# Substitutions in a minibinder against gastropod troponin C

The starting design is an 81-residue minibinder whose three helices all meet its target, troponin C from Gastropoda (possibly just one domain of the protein). Every structure here is predicted, and the outcomes are computed from those structures rather than measured.

Target: MALMQIDIEAEKKFKEIFRILDINTVGYIKNDELAAVIDRMKEEVGMKDEEVKQLVDDIDKNKDQKIQFNEFYKFMSETEDKETEEKLEQL

Starting design: NAKERRKKAIKLYLDFKKNIEELMKKYPFSKEQRKYAEALIKISPIFSLAAIKSEKILKELEEWQERKFKRLVKIVKASNQ

Binder helix 2 lays Ile43, Ile46, Phe47 and Leu49 on a hydrophobic target surface that includes Ile17, Met41, Leu55 and Met76. Helix 1 rests against the target's Glu44 and Val45, while helix 3 runs from its Glu16 to its acidic C-terminal stretch.

Each candidate is built on and compared with the reference, the best design so far. Substitutions carry forward only when their candidate becomes the reference.

## R6A and R71N

R6A and R71N, placed in the reference, shift predicted binding unfavorably. Ala6 loses arginine's salt bridge to target Glu44 and its hydrogen bond to the backbone of target Arg40. Asn71 trades salt bridges with target Glu85 and Glu89 for a hydrogen bond to Glu85. Either loss of charge pairing could be responsible.

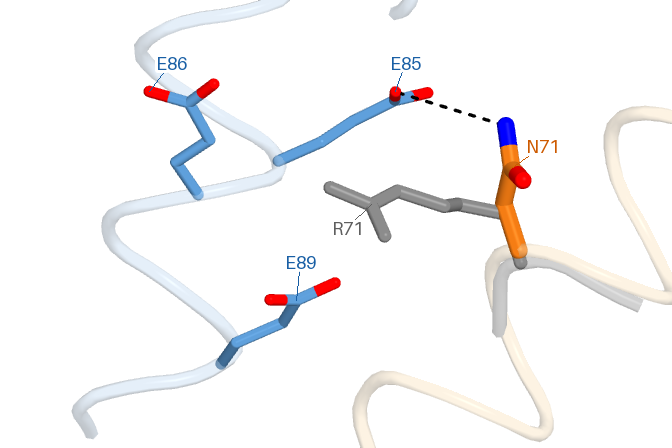
R71N beside target Glu85, Glu86 and Glu89, with the old side chain gray, the new one orange and target residues blue. These views use one predicted model apiece and draw its polar contacts as dashes; a bond that most other predictions lack is treated as absent in the text.

## K42I

The K42I variant is predicted to bind far worse, and has no reliable pose. The binder's Lys42 only grazes target Leu55, Asp58 and Phe75, so its contacts hardly explain so large a drop. A flexible, positive side chain may suit the neighborhood of that aspartate better than a branched, nonpolar one.

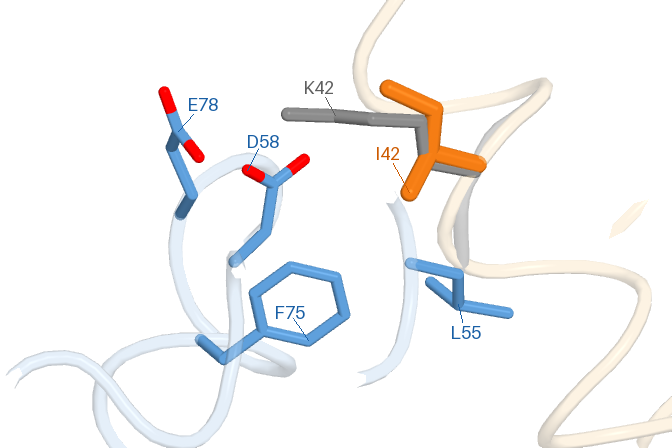
K42I with target Leu55, Asp58, Phe75 and Glu78.

## I10R and E60R

Adding I10R and E60R should make binding much weaker, and the model cannot place the binder with confidence. In the reference, Ile10 lies against target Met41, Glu44 and Val45, and Glu60 against target Lys13. Arginine might bury a charge at the first site or repel the lysine at the second.

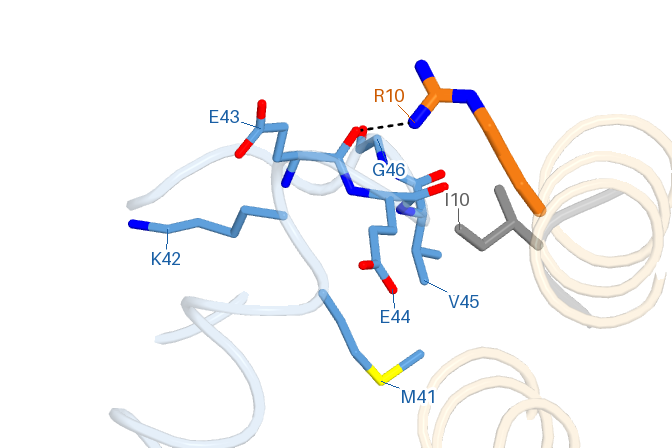
I10R with the target stretch from Met41 to Gly46.

## E32K and I43L

Introducing E32K and I43L is expected to lower binding. Binder position 32 just brushes target Leu88 either way. Leu43 keeps isoleucine's contacts with target Phe75 and Met76 and adds Thr79, while the binder's Phe47 slips off Met76. Other packing is gained nearby, so the contacts leave the decline unexplained.

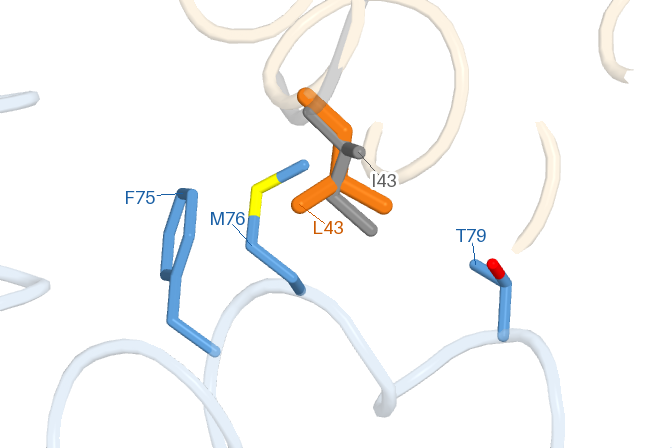
I43L with target Phe75, Met76 and Thr79.

## I57L and R71K

With I57L and R71K, the binder's predicted hold is about the same. Leu57 covers target Glu16 and Ile17 as isoleucine does. Lys71 gives up the salt bridge to target Glu85 but keeps the one to Glu89. Preserving hydrophobicity and charge seems sufficient here.

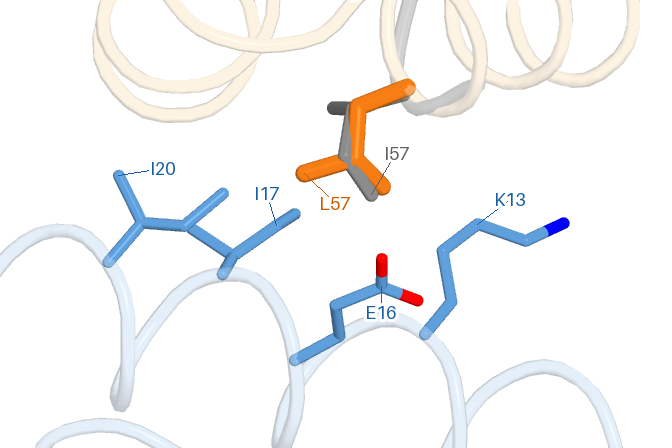
I57L with target Lys13, Glu16, Ile17 and Ile20.

## K56Y and E60D

K56Y and E60D leave modelled binding roughly where it was. Tyr56 loses lysine's packing and salt bridge with target Glu16. The shorter Asp60 still touches target Lys13 but no longer crowds the like charge of Glu16. That relief, and a new salt bridge from binder Arg67 to target Glu80, may offset the loss.

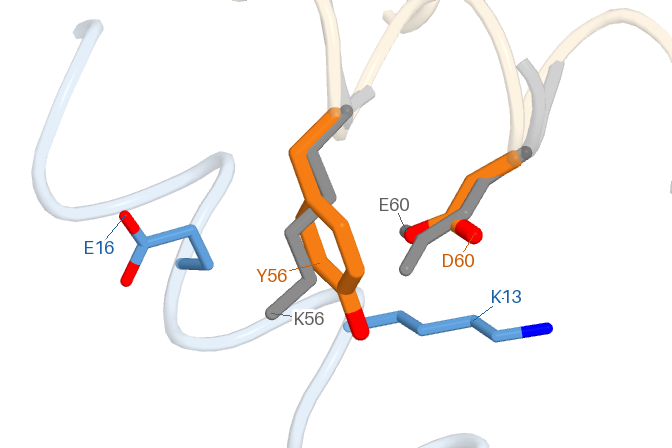
K56Y and E60D with target Lys13 and Glu16.

## I10Y

The I10Y variant is predicted to bind about as well as the reference. Tyrosine packs against the same target residues, Met41, Glu44 and Val45, although binder Arg6 loses its hydrogen bond to the target backbone. The site evidently has room for an uncharged ring.

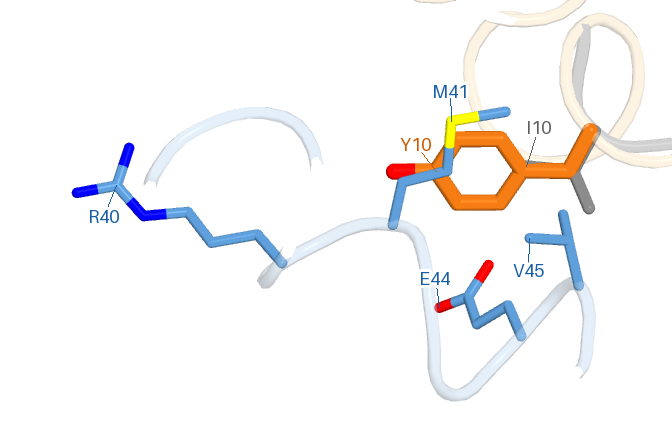
I10Y with target Arg40, Met41, Glu44 and Val45.

## A39M

Adding A39M should make binding tighter. Alanine reaches only target Glu78, whereas methionine also reaches Phe75 and Thr79. Binder Gln33 and Lys42 gain packing on target Leu88 and Leu55, respectively. The long, flexible side chain probably fills space at the edge of the hydrophobic surface. This candidate becomes the reference.

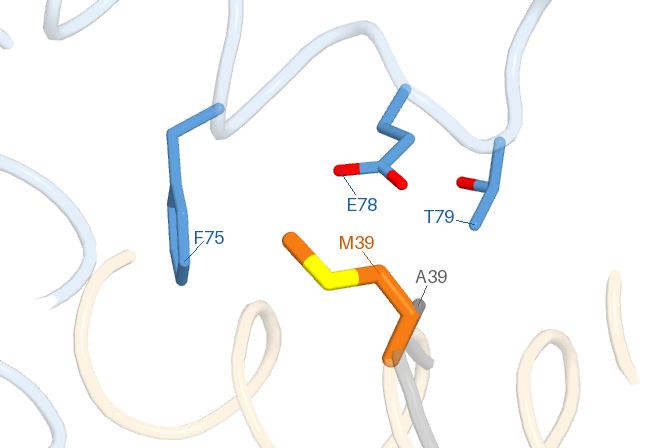
A39M with target Phe75, Glu78 and Thr79.

## E32V and I75N

Introducing E32V and I75N lowers predicted binding. Glu32 packs against target Leu91 in the current reference, but Val32 merely skims Leu88. Asn75 stays on target Leu88 and hydrogen-bonds to its backbone, yet loses isoleucine's contact with Glu89. Binder Gln33 and Tyr36 also lose hydrogen bonds, suggesting a looser fit along the target's C-terminal end.

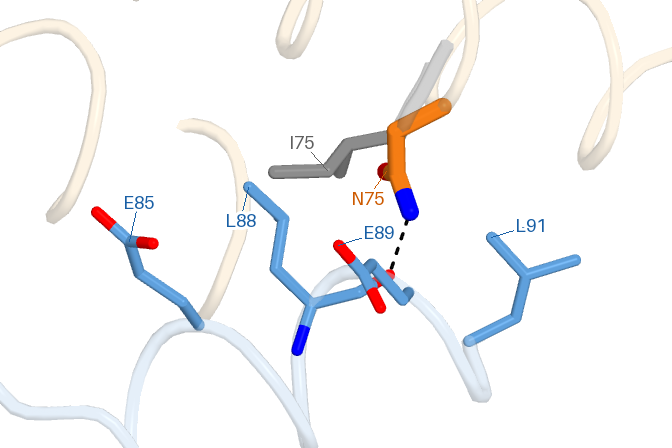
I75N with target Glu85, Leu88, Glu89 and Leu91.

## K35R

With K35R, the computed hold on the target is essentially unchanged. Neither side chain makes a lasting target contact, and the charge stays the same.

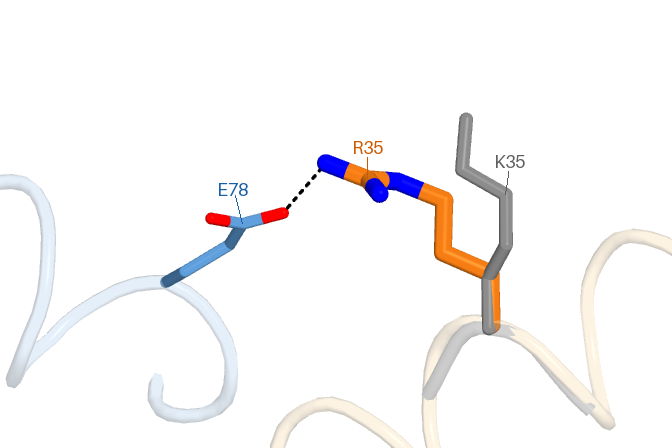
K35R near target Glu78.

## L14E and E60Q

L14E and E60Q shift predicted binding unfavorably. Leu14 packs against target Val45, while glutamate hardly reaches it and brings a negative charge near target Glu44. Gln60 keeps its contact with target Lys13 and sheds the repulsion from Glu16. L14E looks the likelier cause, though it is not tested alone.

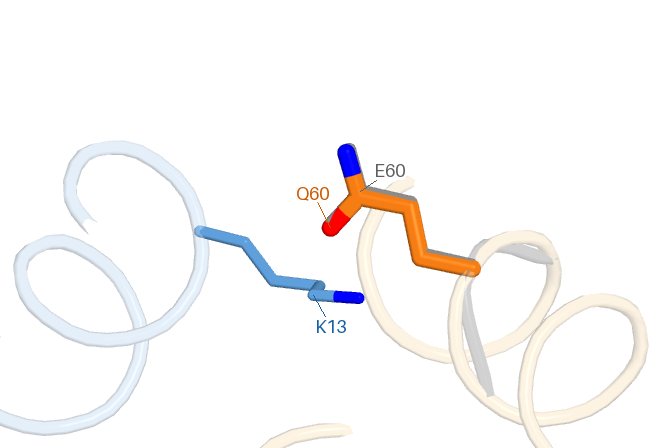
E60Q with target Lys13.

## F47Y and E60I

The variant with F47Y and E60I is expected to bind about the same. Phe47 rests on target Lys13 and Ile17; tyrosine keeps Ile17, touches Met76 and hydrogen-bonds to Lys13. Ile60 also packs on that lysine, without glutamate's repulsion from target Glu16. The new hydrogen bond may only repay the cost of taking the hydroxyl out of water.

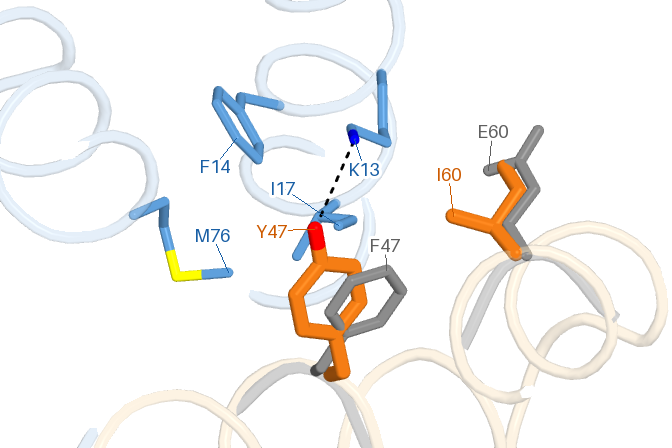
F47Y and E60I with target Lys13, Phe14, Ile17 and Met76.

## A2P and S48M

Adding A2P and S48M should make binding tighter. Binder position 2 stays clear of the target. Ser48 has no stable contact either, but Met48 settles onto target Met41 and Val45, and binder Ile52 joins it on Met41. This hydrophobic packing plausibly outweighs contacts lost by binder Arg6, Ile10 and Lys42, though a contribution from the proline cannot be excluded. Both substitutions enter the reference.

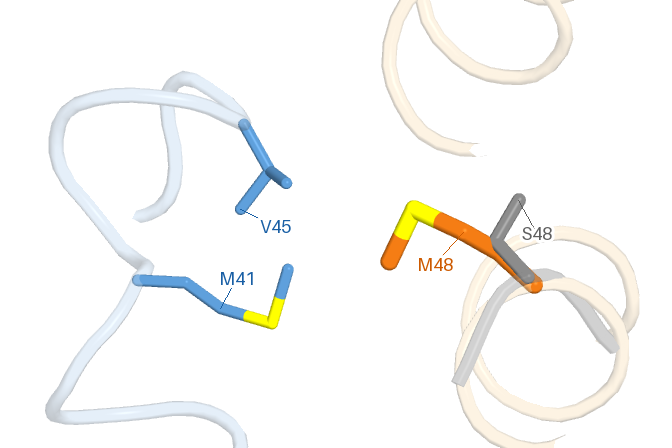
S48M with target Met41 and Val45.

## I43T and E55A

Introducing I43T and E55A is predicted to lower binding. Ile43 spans target Phe75, Met76 and Thr79, while threonine keeps only Met76. Binder Phe47 loses Met76, and Arg67 loses its salt bridge to target Glu80. Binder position 55 makes no lasting contact either way, so a hydroxyl in a nonpolar site is the more likely problem.

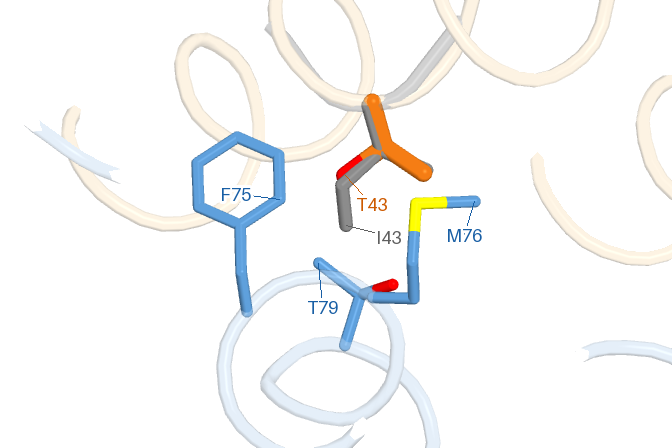
I43T with target Phe75, Met76 and Thr79.

## E60Q and R67N

With E60Q and R67N, the modelled hold is about the same. Gln60 stays on target Lys13 and avoids repelling Glu16. Asn67 leaves the interface, dropping both a salt bridge to target Glu80 and an unfavorable approach to Lys13. These effects may cancel. That Gln60 is tolerated here adds to the earlier suspicion of L14E.

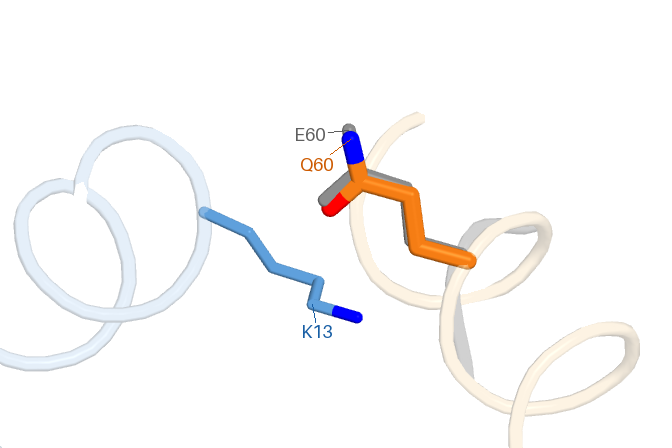
E60Q beside target Lys13.

## P45I and K53I

P45I and K53I shift predicted binding favorably. Pro45 scarcely meets target Leu55, whereas Ile45 packs against both Leu55 and Met47. Ile53 keeps lysine's contact with target Ile20, now without a charge. Binder Lys42 and Lys68 also gain packing. Better hydrophobic matching at either site could explain the gain, as could removing a proline from helix 2. The pair is carried into the reference.

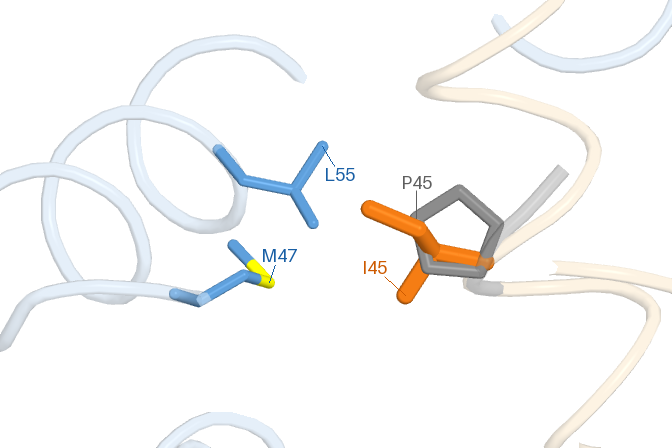
P45I with target Met47 and Leu55.

## F47A and I57V

The variant with F47A and I57V is predicted to bind about the same. Phe47 covers target Lys13, Ile17 and Met76, while alanine only grazes the last two. Val57 retains isoleucine's contacts with target Glu16 and Ile17. Binder Ile43, Ile45 and Met48 also lose some packing, so the contacts do not explain this tolerance.

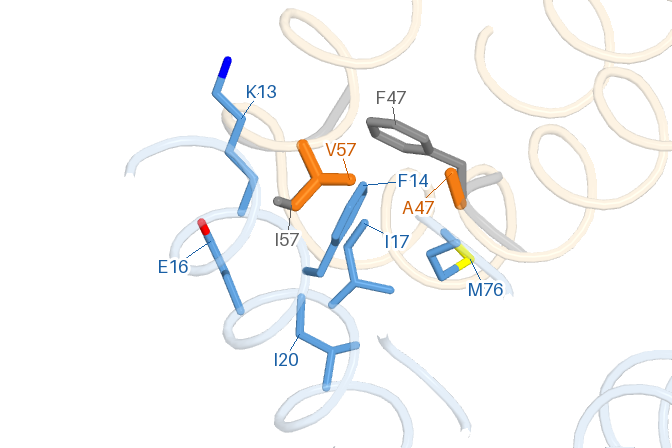
F47A and I57V with target Lys13, Glu16, Ile17 and Met76.

## I43V

Adding I43V should make little difference to binding. Valine keeps target Met76 but loses Phe75 and Thr79, and binder Phe47 comes off Met76. The similarly sized threonine loses the same packing in a candidate that fares worse, suggesting that polarity matters more than reach here.

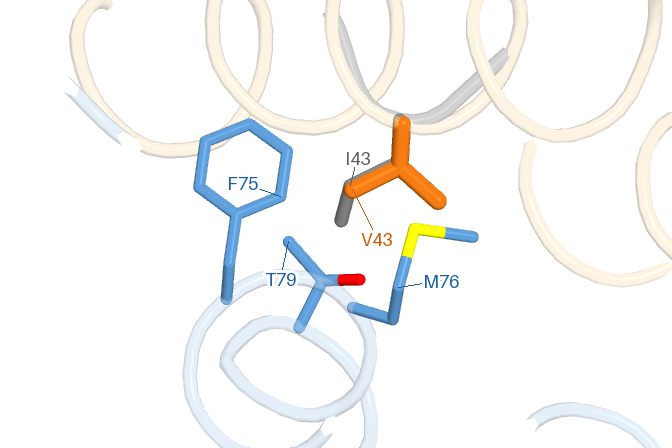
I43V with target Phe75, Met76 and Thr79.

## The resulting design

The best design carries A2P, A39M, P45I, S48M and K53I. It is predicted to bind far better than the start, with a confidently modelled interface.

Final design: NPKERRKKAIKLYLDFKKNIEELMKKYPFSKEQRKYAEMLIKISIIFMLAAIISEKILKELEEWQERKFKRLVKIVKASNQ

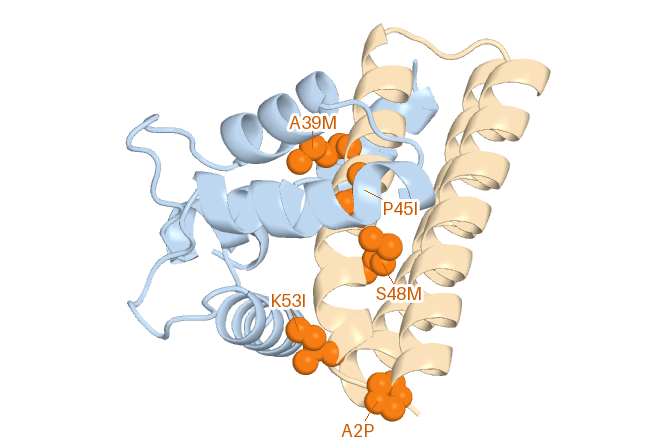
The final complex, with the target pale blue, the binder pale orange and side chains that differ from the start as orange spheres.

## What this target wants

The predictions favor a broad hydrophobic face on binder helix 2. Ile46 and Leu49, never varied, sit at its center. Around them, the favored designs have methionine at 39 and 48 and isoleucine at 45 and 53, though only Met39 is tested alone. Position 43 appears to need a nonpolar side chain, with isoleucine or valine best supported.

At the rim, the models favor keeping binder Lys42, which finally pairs with target Asp58, and positive residues at 6 and 71 facing target glutamates. They also favor retaining Glu32, Ile75 and uncharged packing at 10 and 14, although much of this evidence comes from paired substitutions. Binder positions 35, 47, 56, 57, 60 and 67 tolerate some change.

The predictions argue most strongly against K42I and the combination of arginines at 10 and 60. More tentatively, they discourage polar side chains at binder positions 14, 43 and 75.